Client: My target is a PAS domain S-box-containing protein from Rhodococcus: MTGPSRGLSPEEYRHLLSRNPIAMMVHDQNSRLLEANQACAHLLGYSLTEILRLDARDLVHPDDHVERDRETDALMSGAVDSVSASARKLLRKDGETLWVQASKSVIRGDNFGKIMVFFDKSWTFEVWREGETRA

My starting minibinder is: SREEFRERVRREPEGNFDEIREALAREFPGATEDEIRALAHLAINLMVAIATRRYVRTGEEQTFEELAEEALDLLR

The predicted pose of the binder on its target:
Amino acid sequence: MTGPSRGLSPEEYRHLLSRNPIAMMVHDQNSRLLEANQACAHLLGYSLTEILRLDARDLVHPDDHVERDRETDALMSGAVDSVSASARKLLRKDGETLWVQASKSVIRGDNFGKIMVFFDKSWTFEVWREGETRA
Amino acid sequence: SREEFRERVRREPEGNFDEIREALAREFPGATEDEIRALAHLAINLMVAIATRRYVRTGEEQTFEELAEEALDLLR
């Protein structure tokens, strides 16, 4: 009963992402960006054209690369199908750090899997303030 | 508590997940099962984010149906 579905086309992914004001992207198993929306580009300080040339790993602050890589490996290996609301430190084009909550899901297809990601800045700001050590 | 509220929304995932999956399959009829699963997982996490943010701001809780509609609207 799964046979007739062909998957969402690149145009359908762009439509889905463009309708959503939340920063969203899709990247392949090597973290190359396949799709991104304007909200994502704006959040990180890039034009849409610029961000689509990047590796999704390069958008993560180096402090978080080990954890980001662990999550990616778990998603790609099938250990998990999704990662819910993971605190993530991102790096904007101008070098500023931005805390977000990242939620991810793997999509396996005919060839290689891909990962759909979204970021929520305002929710992450709330969590960061509550979870931060006293200052 | 905010954490208690977040955990309550998360702890009803099986019935909620199926319901969200069915709605997404109607919205995205060409999507594969993996794509529907990915969208459903994102929708559930989005529902948690919406519910948590609103609860922190107002103290009000929302029904599953209200949260699902908001989350699905953002994905449509």

Where do they meet?

Consultant: The binder's second helix lies across target strands bearing Ile107, Met116 and Phe118. The loop before that helix meets target Gly7 and Leu8, while the binder's tail reaches target Arg19 to Pro21. All structures and outcomes here are a model's predictions, unverified by measurement.

Client: The first trial swaps L42I and R76E into the binder. Is predicted affinity enhanced?

Consultant: No, greatly diminished, with no reliable pose. Binder Leu42, in the second helix, rests on target Phe118, and terminal Arg76 hydrogen-bonds to target Arg19 through its backbone. Isoleucine's branching or the reversed charge could be responsible.

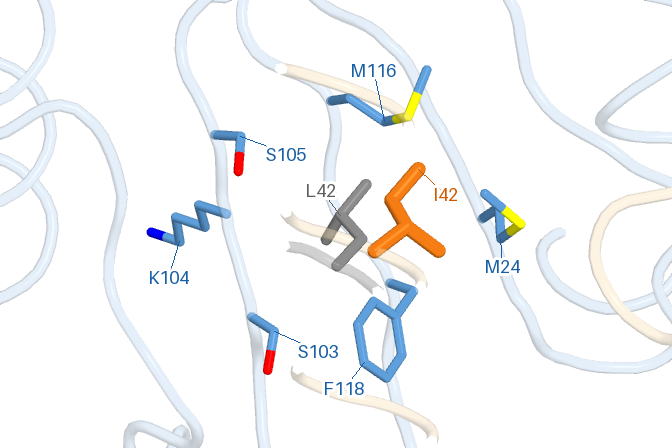
L42I overlaid on the earlier pose near target Met116 and Phe118, with the old side chain gray, the new orange and target residues blue. Here and below, any dashes link polar atoms that lie close in one sampled model; the description keeps to bonds found in a majority of the models.

Client: Are R10K, A49V and L75E likely to strengthen binding?

Consultant: No, they probably weaken it, leaving the pose uncertain. Of these binder residues, only Leu75 reaches the target, grazing Leu16 and Asn20. A charge beside that leucine may be unwelcome.

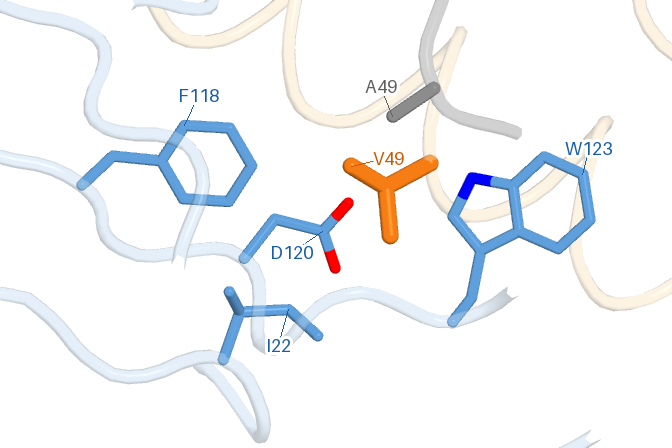
A49V with target Ile22 and Phe118.

Client: Does the variant with T52S and L74S lose affinity?

Consultant: No, predicted affinity is preserved. Binder position 52 stays clear of the target. In the third helix, Ser74 gives up leucine's packing on target Pro21 and its backbone hydrogen bond to target Asn20, so those seem dispensable here. The starting design remains the running best.

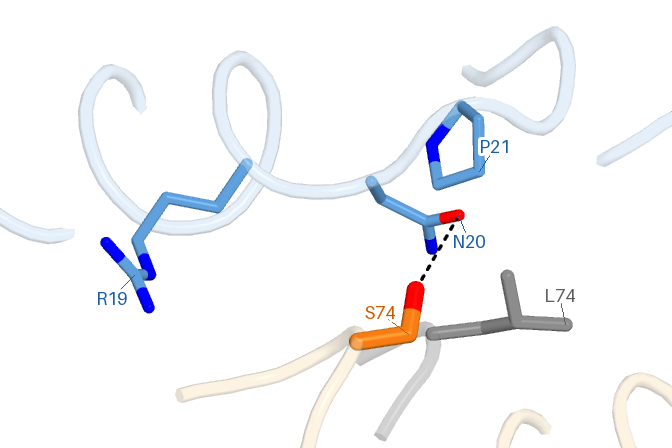
L74S with target Arg19, Asn20 and Pro21.

Client: What's the predicted effect of H41F and L74H?

Consultant: Neutral. Binder Phe41 extends histidine's contact with target Ser82 to Val83, Ser84 and Lys104. Binder His74 keeps target Pro21 but loses the hydrogen bond, while binder Arg37 gains one to target Val106's backbone. The broader contact brings no net gain, and neither swap is kept.

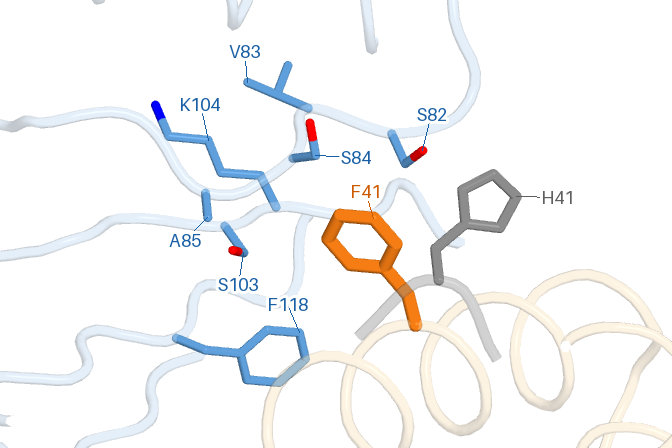
H41F with target Ser82, Val83, Ser84 and Lys104.

Client: Weaker or stronger: the binder with R6F, A38E and V56K?

Consultant: Much weaker, by prediction, with no dependable placement. Only binder Ala38 has a steady contact beforehand, against target Ile107. A larger, charged glutamate plausibly fits that hydrophobic spot badly, though it isn't tested alone.

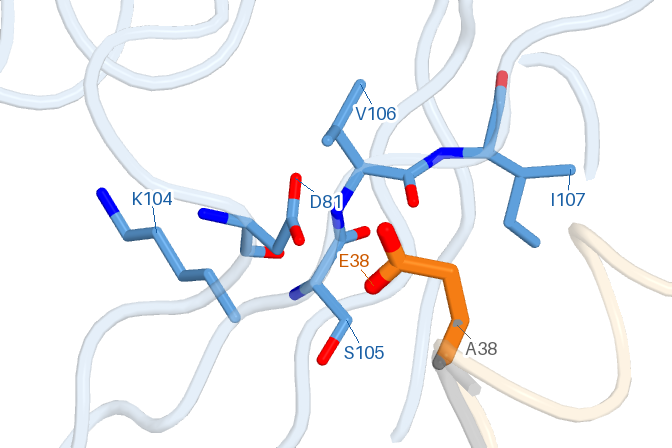
A38E overlaid on the earlier pose near target Val106 and Ile107.

Client: Do A31R, L39M and R76M enhance predicted affinity?

Consultant: No, it is diminished, and the pose becomes doubtful. Binder Ala31 sits in the loop against target Leu8, and binder Leu39 against target Leu16 and Met116. Arginine may crowd the loop, or methionine fit less snugly. Binder Arg76's link to target Arg19 is also at stake.

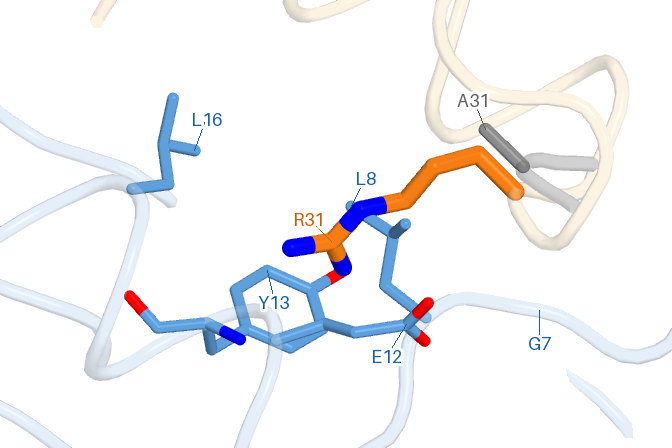
A31R overlaid on the earlier pose near target Leu8 and Tyr13.

Client: Are P29G, L46Y and L74K likely to strengthen binding?

Consultant: No, they probably weaken it greatly, and no clear pose emerges. Binder Leu46 lies against target Phe118, where tyrosine may be too bulky. Replacing binder Pro29, which skims target Ser5, could loosen the loop, and Lys74 trades a hydrophobic partner of target Pro21 for a charged one.

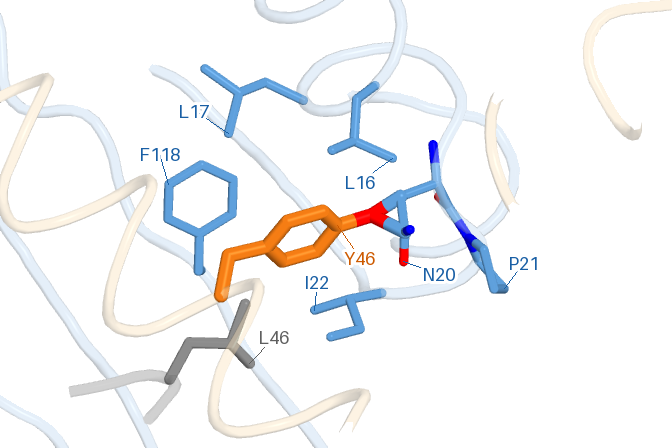
L46Y with target Pro21, Ile22 and Phe118.

Client: Does the variant with R37K and R76E lose affinity?

Consultant: Yes, predicted affinity falls sharply, without a trustworthy pose. Binder Arg37 lies against target Asp81, and lysine keeps the charge but not the flat, hydrogen-bonding tip. However, R76E features in an earlier large loss, so it is equally suspect.

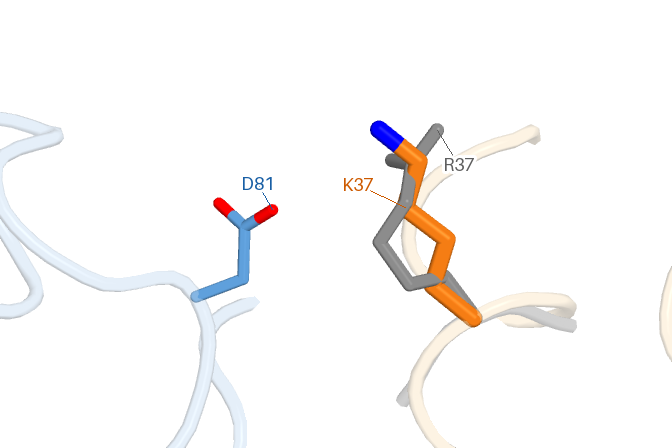
R37K overlaid on the earlier pose near target Asp81.

Client: What's the predicted effect of Q62L and L75I?

Consultant: Positive. Binder Ile75 settles against target Leu16, which leucine only brushed, while loop position 62 stays out of contact. The pose shifts: binder His41 gains target Phe118, binder Leu46 gains target Pro21, and binder Phe28 leaves target Leu16. Better hydrophobic seating may explain it. Both swaps enter the running best.

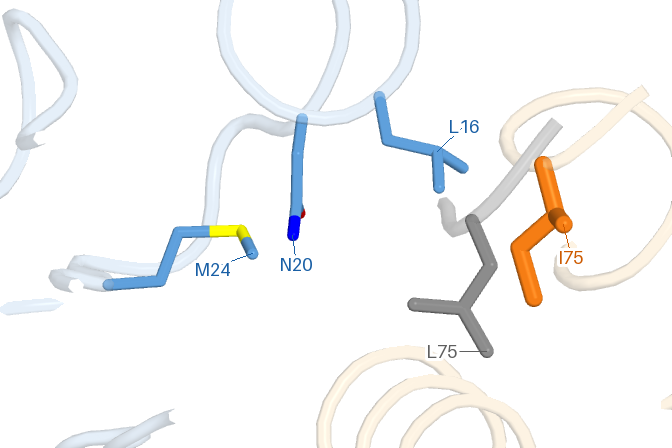
L75I with target Leu16, Asn20 and Met24.

Client: Weaker or stronger with N16R, A49L and L74Y?

Consultant: Much stronger, the model predicts. Binder Leu49 reaches target Pro21 and Ile22, where alanine only skimmed Ile22. Binder Tyr74 keeps target Pro21, and binder position 16 stays out of contact. Elsewhere, binder Leu42 gains target Ile22, binder Asp34 meets target Val106, and binder His41 hydrogen-bonds to target Ser82. Covering the Pro21 and Ile22 patch is a plausible reason, though no swap is isolated. All three carry forward.

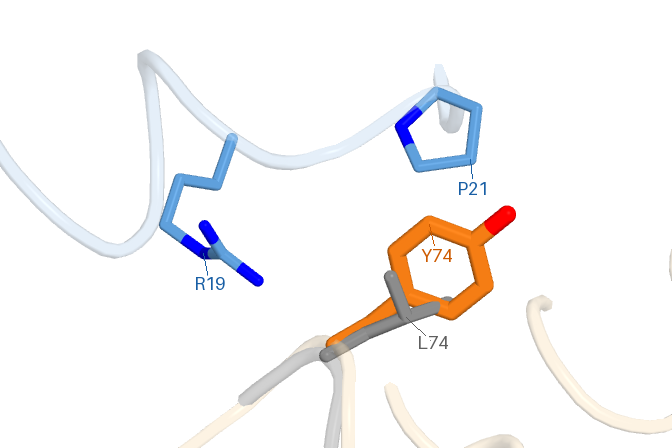
L74Y with target Arg19 and Pro21.

Client: Do E14K and R37V enhance predicted affinity over that running best?

Consultant: No, it is greatly diminished, with no convincing pose. Binder Arg37 now forms a salt bridge with target Asp81, despite the like charge of target Arg108 nearby, and valine cannot replace that. Binder Glu14 only grazes target Ala85, though its charge reversal could matter too.

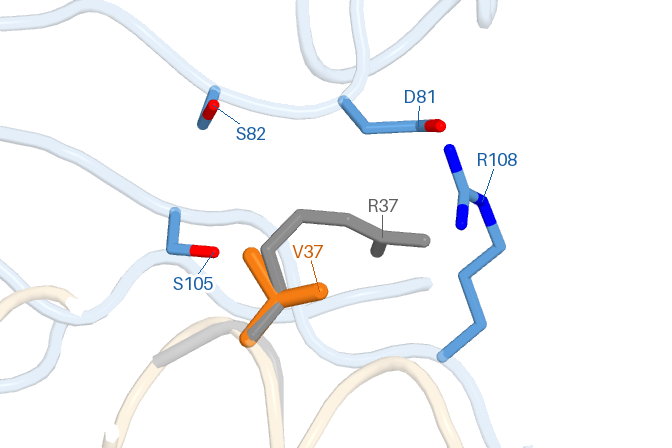
R37V overlaid on the earlier pose near target Asp81 and Arg108.

Client: Are R6M, A38E and R53S likely to strengthen binding?

Consultant: No, they probably weaken it greatly. The binder adopts a different pose. Its residue 6 leaves target Ser122 and Phe125, residue 38 moves from target Ile107 to Pro10 and Arg14, and residue 53 from target Trp128 to Glu35, Ala36 and Leu52. This again suggests that glutamate is unwelcome beside Ile107.

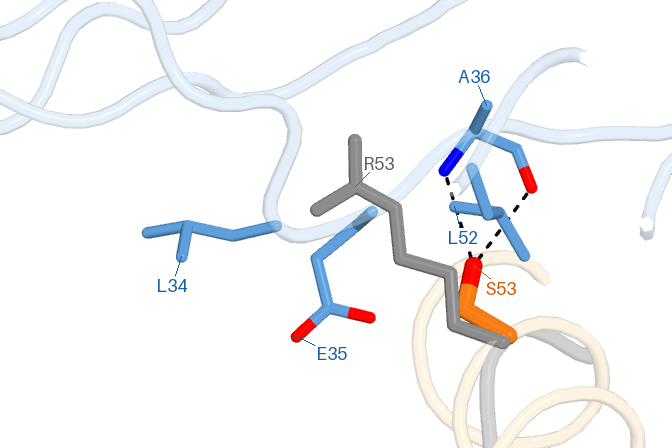
R53S, with the old binder overlaid on the new pose, near target Glu35, Ala36 and Leu52.

Client: Does the variant with E3P and E70R lose affinity?

Consultant: No, it is predicted to gain affinity. Neither position, in the binder's first and third helices, steadily touches the target before or after. Binder Asn45 gains a hydrogen bond to target Ser103, but the contacts don't explain how these swaps bring that about. Both join the running best.

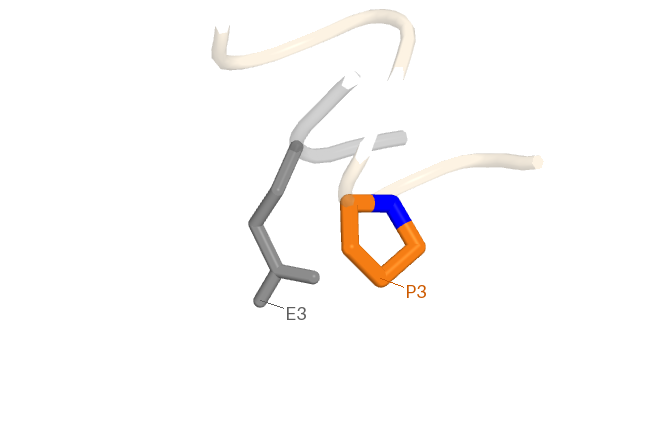
E3P, with no target residue close enough to draw.

Client: What's the predicted effect of D34S and A38V?

Consultant: Negative, and strongly so. Binder Asp34 lies against target Val106 and Ile107, holding target Arg108 by a salt bridge and a hydrogen bond to its backbone. Serine keeps none of this. Binder Val38 adds target Tyr13 and Met116 to Ile107, but the pose shifts, breaking binder Glu35's hydrogen bond to target Tyr13 and binder Arg10's salt bridge to target Asp120. The extra packing apparently cannot compensate.

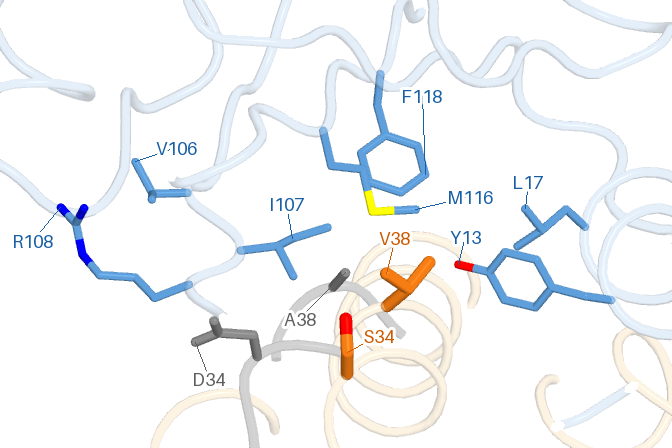
A38V and D34S with target Tyr13, Ile107, Arg108 and Met116.

Client: Weaker or stronger with D34S, R37Q and N45Q?

Consultant: Far weaker, by prediction. The binder's salt bridges to target Arg108 and Asp81 vanish. In a shifted pose, binder Ser34 meets target Gly109 and binder Gln37 hydrogen-bonds to target Arg108's backbone. Binder Gln45 trades target Ile22 and the Ser103 hydrogen bond for Phe118. These neutral side chains seem poor substitutes for the charged anchors.

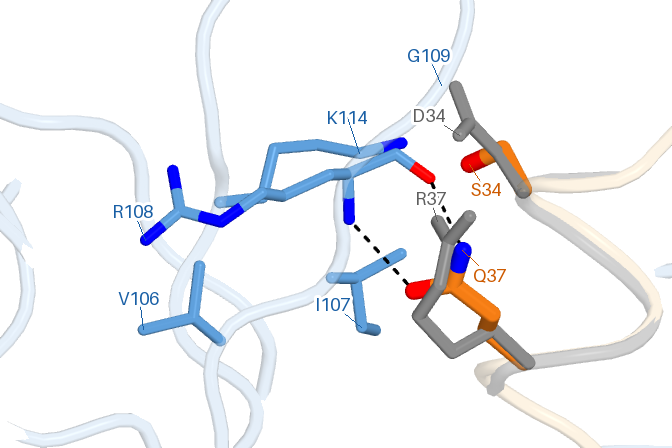
D34S and R37Q, with the old binder overlaid on the new pose, near target Arg108 and Gly109.

Client: Do N45T and V48A enhance predicted affinity?

Consultant: No, it is greatly diminished, and the pose is unresolved. Threonine may be too short to reach target Ser103 as binder Asn45 does, and glutamine also missed that bond, so geometry may matter. Binder Val48 only brushes target Asp120 and Ser122, but shrinking it could contribute.

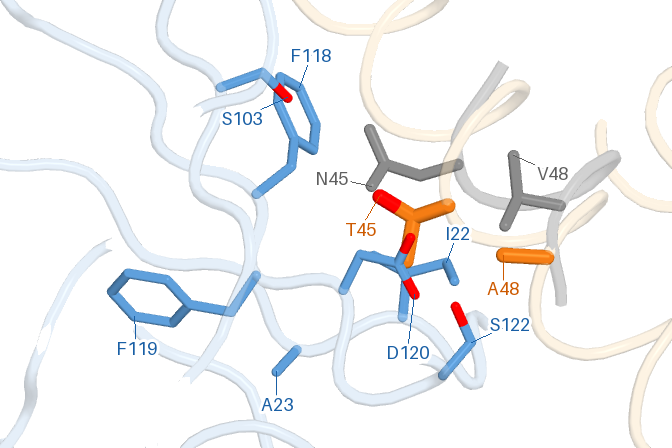
N45T and V48A overlaid on the earlier pose near target Ile22, Ser103 and Asp120.

Client: Are R6K, A23V and R53K likely to strengthen binding?

Consultant: No, they probably weaken it. Binder residue 6 exchanges packing on target Trp123 for a salt bridge with target Asp120, perhaps a poor trade, since arginine's flat tip suits aromatic rings. Binder residue 53 loses its faint touch on target Arg134, position 23 stays out of contact, and binder Arg37 slips off target Ser82.

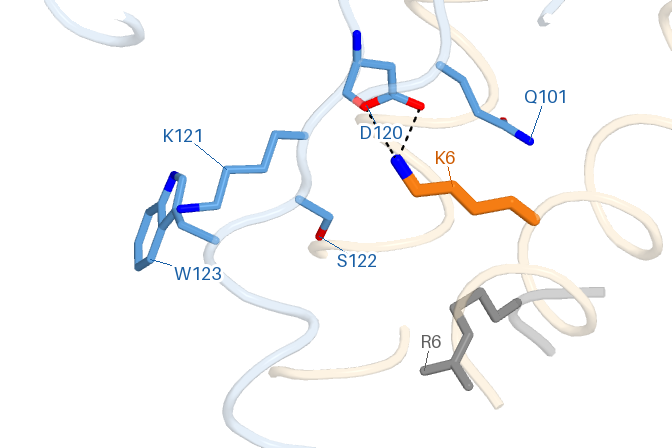
R6K with target Asp120 and Trp123.

Client: Does the variant with R37I and R57V lose affinity?

Consultant: Yes, the predicted loss is large, with no credible pose. Binder Arg57 only skims target Arg134, so suspicion falls on binder position 37, where isoleucine cannot pair with target Asp81. Every replacement there fares badly, lysine included, although each comes with other swaps.

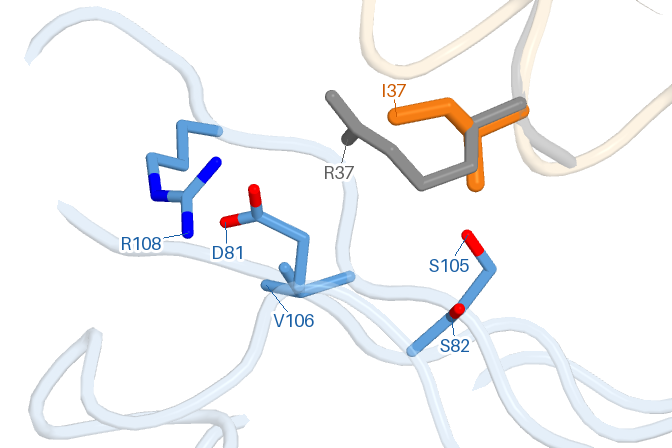
R37I overlaid on the earlier pose near target Asp81, Ser82 and Arg108.

Client: What's the predicted effect of T52S and R57Y?

Consultant: Negative, by a wide margin. Near the end of the binder's second helix, Ser52 meets target Phe125 and Tyr57 meets target Trp128, replacing faint contacts with target Ser122, Val127 and Arg134. The contacts don't explain the loss. T52S appears in an earlier neutral trial, which tentatively points to R57Y.

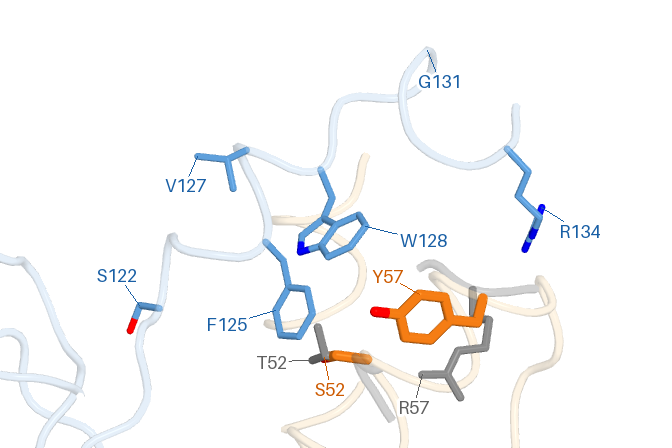
T52S and R57Y with target Phe125, Trp128 and Arg134.

Client: Which design comes out best overall?

Consultant: The one carrying E3P, N16R, A49L, Q62L, E70R, L74Y and L75I. It is predicted to bind far better than the start, with a confidently modelled interface: SRPEFRERVRREPEGRFDEIREALAREFPGATEDEIRALAHLAINLMVLIATRRYVRTGEELTFEELAERALDYIR

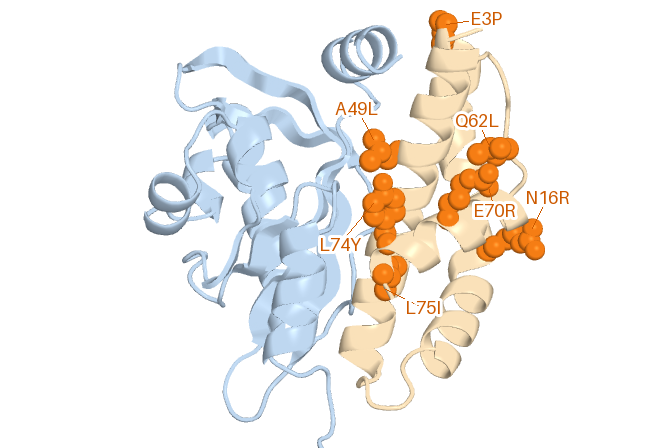
The final complex, with the target pale blue, the binder pale orange and side chains that differ from the start as orange spheres.

Client: So what does this target want from a binder?

Consultant: The predictions favor a hydrophobic face held by specific polar contacts, mostly along the second helix. Binder Leu42, Leu46 and Leu49 share target Ile22, with Leu42 also covering Met24 and Phe118, and the other two covering Pro21. Binder Leu39 and Ile75 meet target Leu16, and small Ala38 fits against target Ile107.

Around that face, they favor binder Asp34 paired with target Arg108, binder Arg37 with target Asp81, and binder Arg10 with target Asp120. Binder Glu35, His41 and Asn45 hydrogen-bond to target Tyr13, Ser82 and Ser103, respectively, while binder Arg6 rests on target Trp123. Binder position 74 is more tolerant, although tyrosine is the one retained.

The predictions argue against charge at binder positions 38 and 75, bulk at 31 and 46, and replacing Asp34, Arg37 or Asn45. Because the swaps come in groups, each of those warnings is an inference.